The target is an IDEAL domain-containing protein from a Bacillota bacterium.

Target sequence: MTKKTVSIWAKKNFIYWFLENYRFANDIPAYILQELAQTEELLSRLKLVVNGACLRPLIVIATDGIGLPPLLYLGRDQNQTEPQSIIESLYSNEESPIYLTLYFPDRSTSEPYLTVVEETKELNQNQNNHLLIDFELSLWSQGFKREQERAAILKQIDQALAEGKKRQFRRLVKKLKEL

Starting minibinder sequence: PSYRELLREARQLSFERGPDEIGRRNRGWIREQYPDNPELIAQAEALIDRVLAIFAAAHAAAEQ

This is the structural model for those sequences.
């Protein structure tokens, strides 16, 4: 019980600070963050975590330029991509924690972030912890980059099929197999 | 084999290969860089599993 009553005020102030200091690849992360910051009930349930991979429901938000998707929502029952559906899912699970993980360039040394996450002590106390944080970001970047390449090839395959380009289809399928 | 079947096979293979290769390469790297630190290796390998599981879950949702 030594942890971690981060006040609603602290979480709200952090979210507005984050929105002012970082940019996203599209408007959806800002929409989600603003809804969280404006809604005291959601803020009271919100838990910012450094590593949320096994926690649900999980909101993962990444800033532009670091090679990660801007938003990923992993629900307990179903994953969501539409912002209105995500917000509705959060409201339907009253009193359950809502986990948020943020990825941005200086996250391992960001004092505003470290003061509002539940894992702050472990991040700052050990050289291995800093290495593991950087390693985790690298894993995310590797996985996302590959999925972007795979999705681009699949989109080109769909286009080749729609246009009847049989040689291009075969070439792209081979490229996908070799990815 | 139909174009649909060829695409299904390639889609499944690329889905399976990517996470497996990322996992194998990064396990090898961490063990090579820090061979005398079994606690760090165990922690890094757990991170590999957790992060790649999120991509697998997101991919399964997109495919269906």
């Amino acid at each position: 019980m030594t942890k971690k009553t981060v006040s609603i005020w602290a979480k709200k102030n952090f979210i507005y600070w984050f929105l002012e200091n970082y940019r996203f690849a599209n408007d959806i992360p800002a929409y989600i963050l603003q809804e969280l910051a404006q809604t005291e009930e959601l803020l009271s349930r919100l838990k910012l975590v450094v590593n949320g991979a096994c926690l649900r429901p999980l909101i993962v938000i990444a800033t532009d330029g670091i090679g990660l998707p801007p938003l990923l929502y992993l629900g307990r029952d179903q994953n969501q991509t539409e912002p209105q559906s995500i917000i509705e899912s959060l409201y339907s699970n009253e009193e359950s924690p809502i986990y948020l993980t943020l990825y941005f360039p200086d996250r391992s040394t960001s004092e505003p972030y470290l003061t509002v996450v539940e894992e702050t002590k472990e991040l700052n106390q050990n050289q291995n912890n800093h290495l593991l944080i950087d390693f985790e970001l690298s894993l995310w970047s590797q996985g996302f980059k590959r999925e972007q390449e795979r999705a681009a090839i699949l989109k080109q395959i769909d286009q080749a099929l729609a246009e009847g380009k049989k040689r291009q289809f075969r070439r792209l399928v081979k490229k996908l197999k070799e990815l | 084999p139909s174009y649909r079947e060829l695409l299904r096979e390639a889609r499944q293979l690329s889905f399976e290969r990517g996470p497996d290769e990322i996992g194998r390469r990064n396990r090898g790297w961490i063990r090579e860089q820090y061979p005398d630190n079994p606690e760090l290796i165990a922690q890094a390998e757990a991170l590999i599993d957790r992060v790649l599981a999120i991509f697998a879950a997101a991919h399964a949702a997109a495919e269906q």

The structures and outcomes here come from computation, so they are plausible predictions that no experiment has checked.

## Alanine at 14

What happens if the binder's first helix takes S14A? Predicted affinity is about the same, and the starting design remains the incumbent. The serine hydrogen-bonds to the target's R150. Alanine gives up that bond but keeps the backbone hydrogen bond to target R146 and the contact with L176, which suggests that the hydroxyl contributes little.

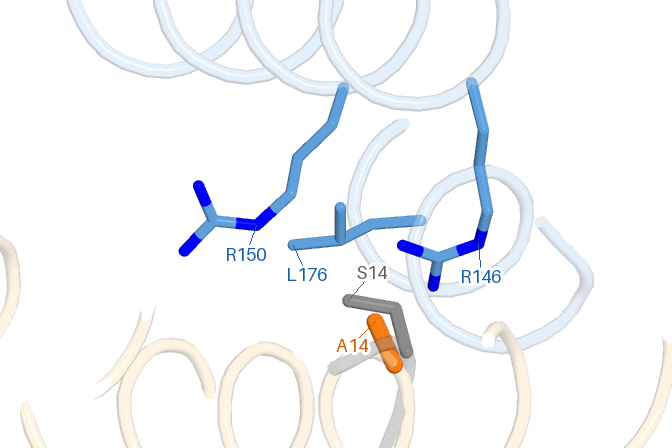
S14A with target R146, R150 and L176; in the close-ups, the old side chain is gray, the new one orange and the target's residues blue. Each close-up shows one of several predicted models, with close polar atoms joined by dashes; only those that persist from model to model count as bonds in the text.

## Positions 17 and 26

How does the first helix respond to R17N with N26R? The mutant is level with the incumbent by the score and is set aside. Asparagine loses R17's hydrogen bonds to the backbone of target K177 and E178. R26 still lies against target F135 and L139 but drops the bond to Q142. New contacts, from binder I30 to target F135 and binder N37 to target N128, may compensate.

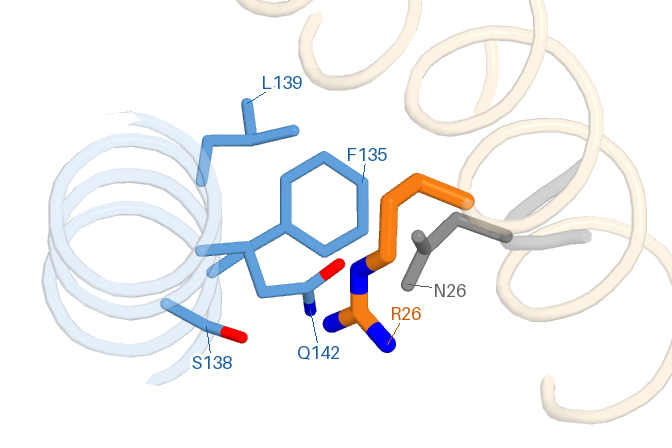
N26R beside target F135, S138, L139 and Q142.

## Positions 11 and 13

Does it matter if the same helix takes R11E and L13V? Predicted binding hardly moves, so the incumbent stays. Glutamate loses a backbone hydrogen bond to target R150 yet still touches L154, and valine meets target K177 as leucine does. Neither contact seems to need the original side chain.

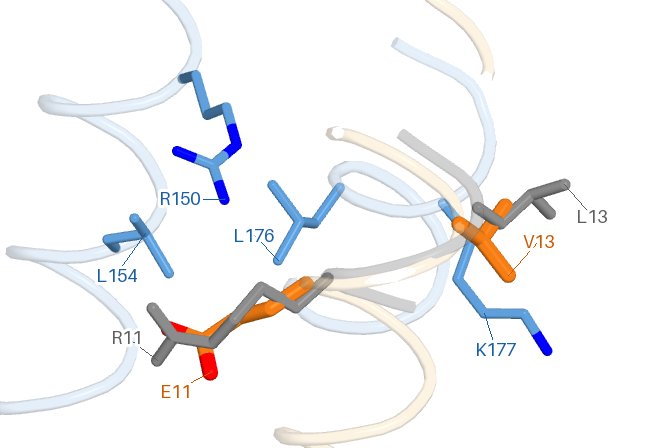
R11E and L13V with target R150, L154, L176 and K177.

## Positions 34 and 40

What about Y34R in the loop, with L40P in the second helix? The mutant is predicted to bind far worse and is dropped. In the incumbent, Y34 rests on target L131, while L40 covers N128, L131 and L132. The mutant cannot be placed reliably, so its contacts are unknown. Arginine may suit this greasy patch poorly, and proline may disturb the helix, but the two effects cannot be separated.

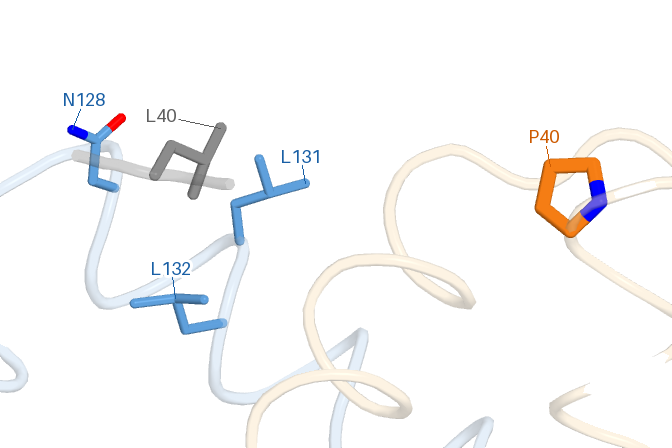
L40P, overlaid on the incumbent's pose, with target N128, L131 and L132.

## Glutamates at 11 and 54

Suppose R11E is paired with I54E, in the second helix? The complex is predicted to be about as stable, and neither mutation is kept. E11 retains the arginine's contacts with target R150 and L154. E54 lets go of target A53 but stays against W140, so position 54 apparently need not be hydrophobic.

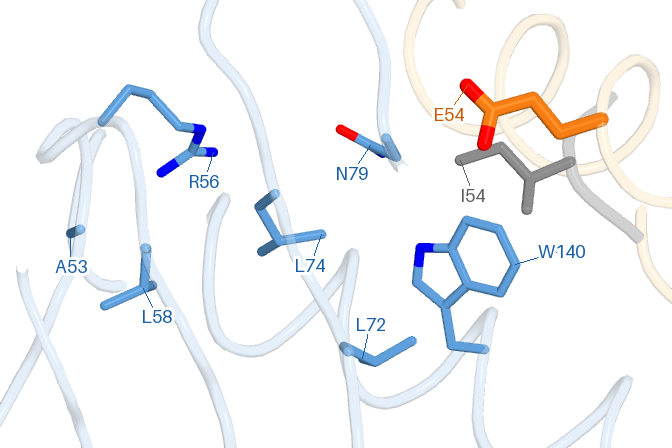
I54E among target A53, R56, L58, L72, L74, N79 and W140.

## Positions 19 and 25

What do P19R and R25A do in the first helix? Together they are predicted to strengthen binding, and this mutant becomes the incumbent. Position 19 has no lasting contact with the target before or after, and alanine loses R25's hydrogen bond to target Q142. The contacts do not explain the gain. Replacing a proline could steady the helix, but neither mutation is tested alone.

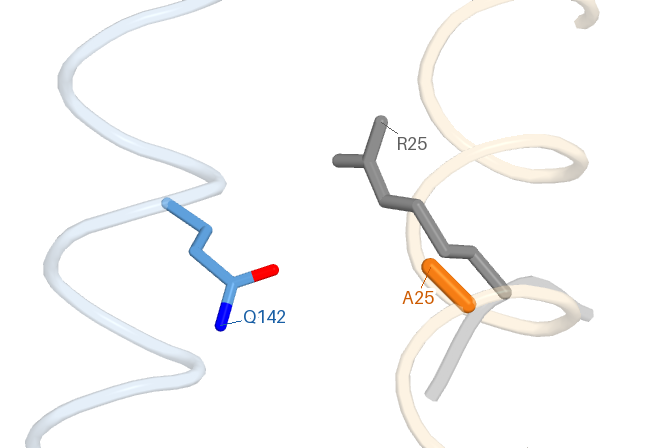
R25A near target Q142.

## Serine at 54

On this new background, what follows from I54S? Predicted affinity is higher, and the mutation is carried forward. Isoleucine touches target L74 and W140, whereas serine keeps only W140. Meanwhile, binder R50 gains hydrogen bonds to target N79 and the backbone of G75. Since glutamate brought no gain in its earlier pairing, small size may matter more than polarity, perhaps by letting the helix settle closer.

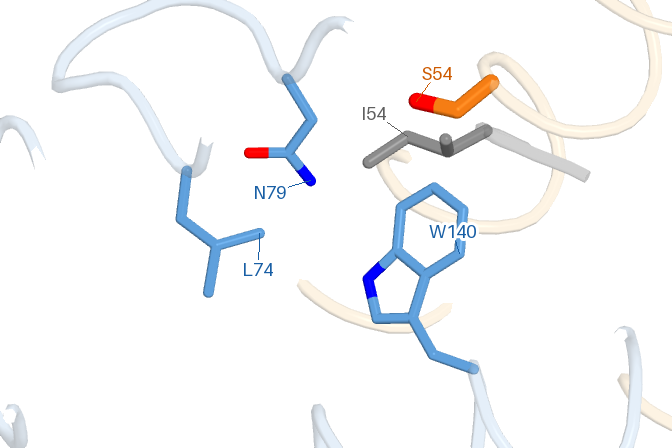
I54S with target L74, N79 and W140.

## Isoleucine at 51

V51I adds a single carbon to the second helix, but with what effect? It is predicted to destabilize the complex, so valine stays. Isoleucine keeps valine's contacts with target L139 and W140 and also reaches E136. However, binder L47 leaves target L132, and binder R50 loses its new hydrogen bonds and sits near the like-charged target R56. The extra bulk may be nudging the helix out of place.

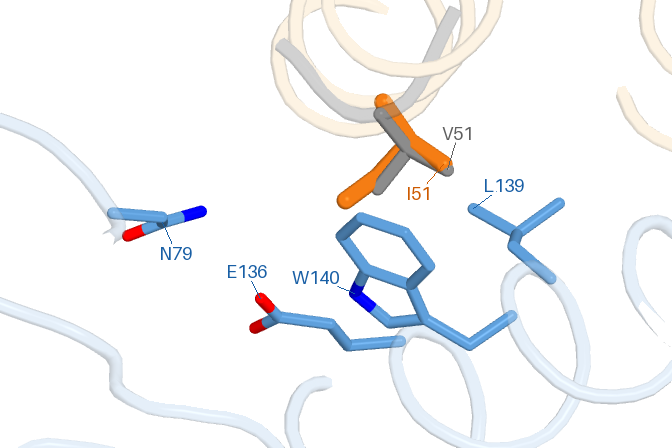
V51I with target N79, E136, L139 and W140.

## Positions 13 and 37

How does L13V fare alongside N37D in the loop? The pair makes no real difference to predicted affinity and is not adopted. Valine again preserves the contact with target K177, while aspartate loses only a glancing touch on target N128. Salt bridges appear from binder E9 to target K177 and from binder E21 to target R146, without evident benefit.

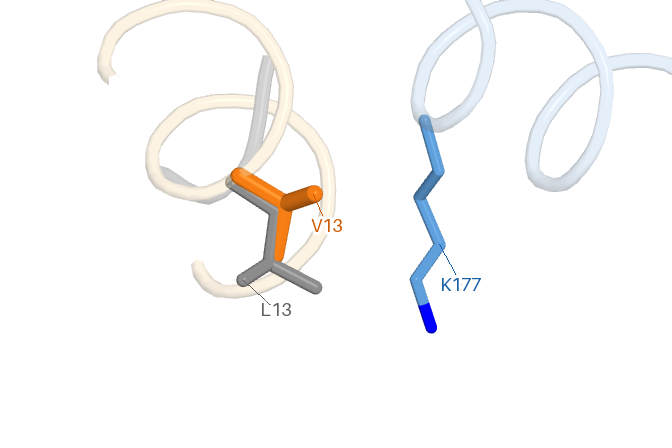
L13V next to target K177.

## Positions 15 and 51

What if V51I comes with F15H in the first helix? This mutant is inferior by the score, and the incumbent holds. Histidine hydrogen-bonds to target R150, which phenylalanine only brushes. I51 still meets target L139 and W140, but binder R50 again loses its bonds to target G75 and N79. The isoleucine is the likely culprit, given its result alone.

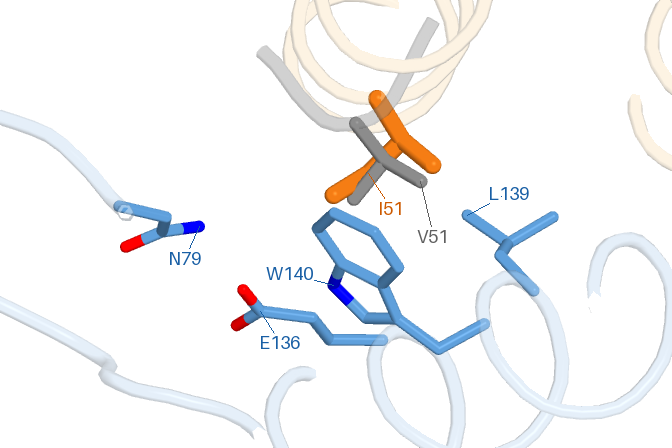
V51I, from the mutant that also carries F15H, with target N79, E136, L139 and W140.

## Positions 7 and 17

Where do L7Y and R17L, both in the first helix, leave the design? It is predicted to bind about as well, and the incumbent is retained. Tyrosine takes over leucine's contacts with target L154 and I157. L17 gives up arginine's contact with target E178 and merely grazes K177. Binder R50 loses its hydrogen bonds here too, so their loss alone probably does not explain the results with V51I.

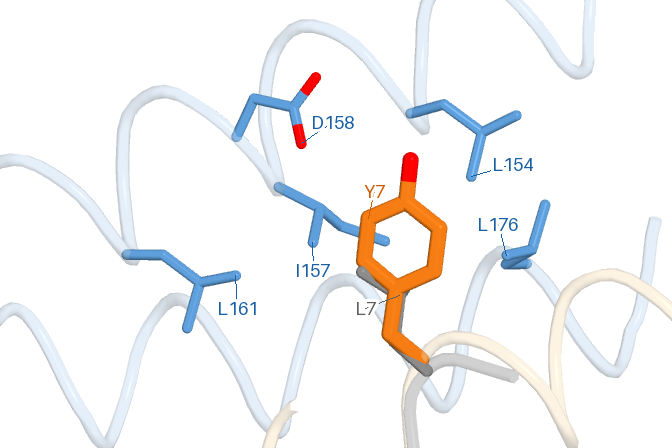
L7Y among target L154, I157, D158, L161 and L176.

## Positions 47 and 51

How does the second helix take L47Q with V51A? The mutations are predicted to weaken binding, and both are discarded. Glutamine keeps leucine's contacts with target L132 and E136 and adds a hydrogen bond to the L132 backbone. Alanine still touches target L139 but no longer reaches W140, and binder S54 loses W140 as well. Thinner hydrophobic cover is a plausible cause, though either mutation could be responsible.

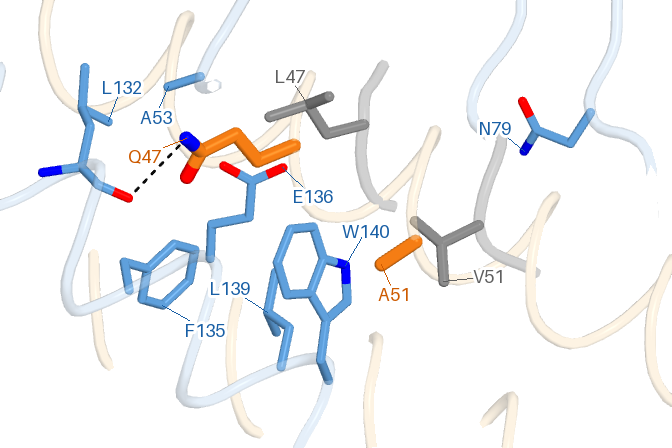
L47Q and V51A with target A53, N79, L132, F135, E136, L139 and W140.

## Positions 17 and 40

What comes of combining R17N with L40F? Predicted affinity is essentially unchanged, as is the incumbent. Asparagine loses the contact with target E178 and only skims K177. Phenylalanine covers target N128, L131 and L132 just as leucine does, so this patch seems to accept a larger hydrophobic side chain.

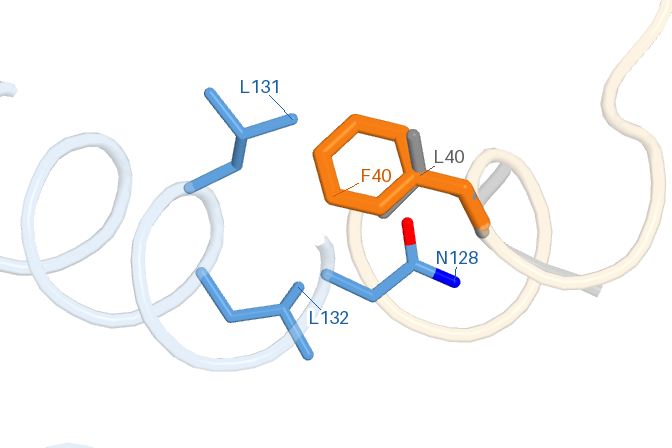
L40F against target N128, L131 and L132.

## Positions 14 and 47

Now take one mutation in each helix, S14Y and L47I: what is the result? The mutant is predicted to bind better and becomes the incumbent. Serine here touches target R150 and L176 and bonds to the L176 backbone. Tyrosine spreads across R146, R150, L176 and L179, hydrogen-bonding to E149 and the R146 backbone. I47 simply keeps leucine's contacts with target L132 and E136. That points to the tyrosine, whose ring can lie along arginine and leucine side chains, although it is not tested alone.

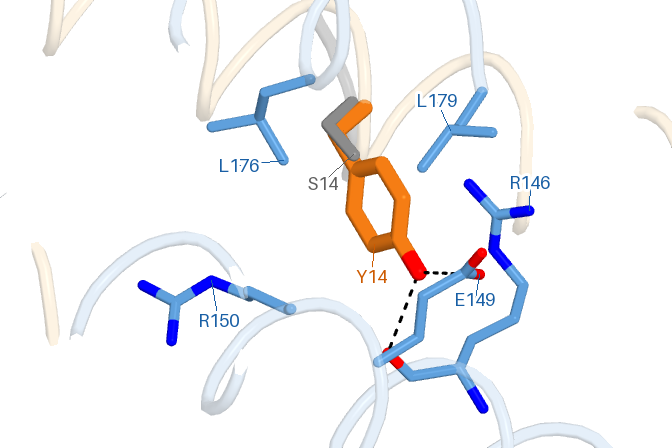
S14Y with target R146, E149, R150, L176 and L179.

## Positions 14 and 51

What is the effect of Y14F together with V51L? Predicted affinity is lower, so neither is kept. Phenylalanine preserves the ring's contacts but lacks the hydroxyl that bonds to target E149 and the R146 backbone. Leucine keeps target L139 and W140 but loses E136, and binder S54 parts from target N79 and W140. The missing hydroxyl, a poorer fit at 51, or both could account for the drop.

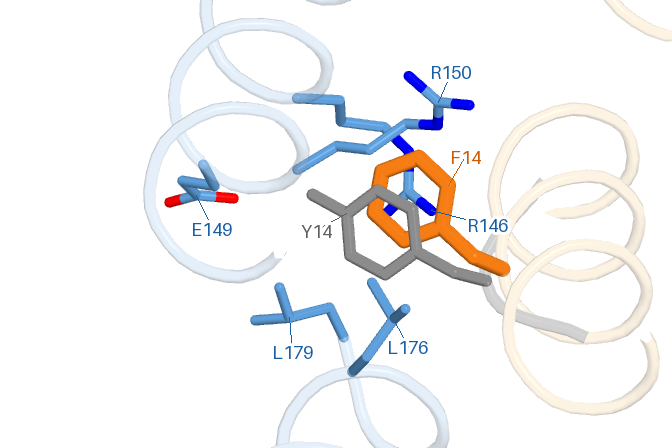
Y14F with target R146, E149, R150, L176 and L179.

## Methionine at 10

And how does the first helix handle A10M? The mutant is predicted to bind worse, and alanine stays. Alanine sits against target L176 and K177, and methionine adds V173. Yet binder E9 and L13 lose their hold on target K177, and binder Y14 loses its bond to target E149. The longer side chain probably props apart surfaces that alanine lets close.

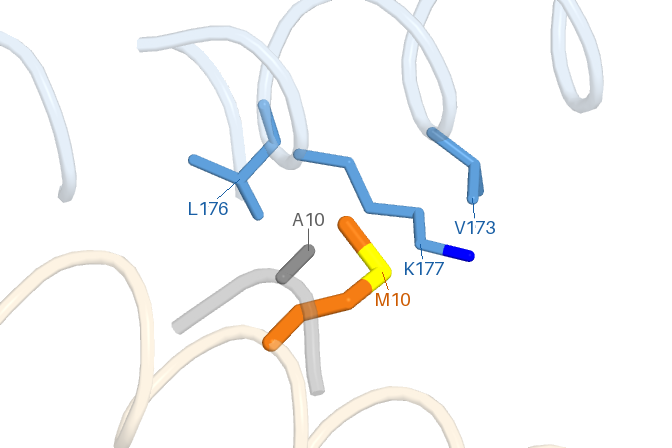
A10M with target V173, L176 and K177.

## What this target wants

The best design carries S14Y, P19R, R25A, L47I and I54S. It has a confidently modelled interface and is predicted to bind far better than the starting design.

Final sequence: PSYRELLREARQLYFERGRDEIGRANRGWIREQYPDNPELIAQAEAIIDRVLASFAAAHAAAEQ

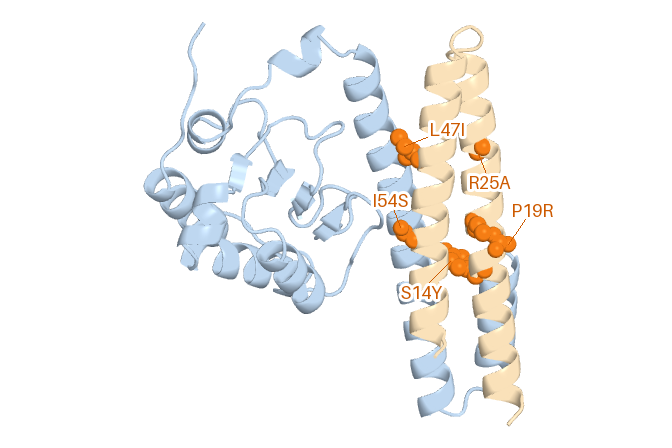
The final complex, with the target in pale blue, the binder in pale orange and side chains that differ from the start as orange spheres.

The predictions favor hydrophobic cover along the target's helical surface. Binder Y34 and a leucine or phenylalanine at 40 meet target L131, leucine or isoleucine at 47 meets L132, and W29, A44 and I48 meet F135. Binder V51 and F55 lie against target W140, while Y3 and L7 cover target L161, F169 and I157. Several of these positions are never varied, so only their contacts speak for them.

At binder position 14, the predictions favor tyrosine, with a ring for packing and a hydroxyl for target E149. They also favor small side chains in close quarters, namely alanine at 10 and serine at 54, along with valine at 51, where every mutant with a replacement scores worse. The R19 and A25 pair is favored for reasons the contacts leave open, and positions 11, 13 and 17 appear tolerant.

The predictions argue against extra bulk at 10 or 51, against pairing Q47 with A51, and above all against combining R34 with P40. An added contact is not favored for its own sake, particularly when neighboring residues lose theirs.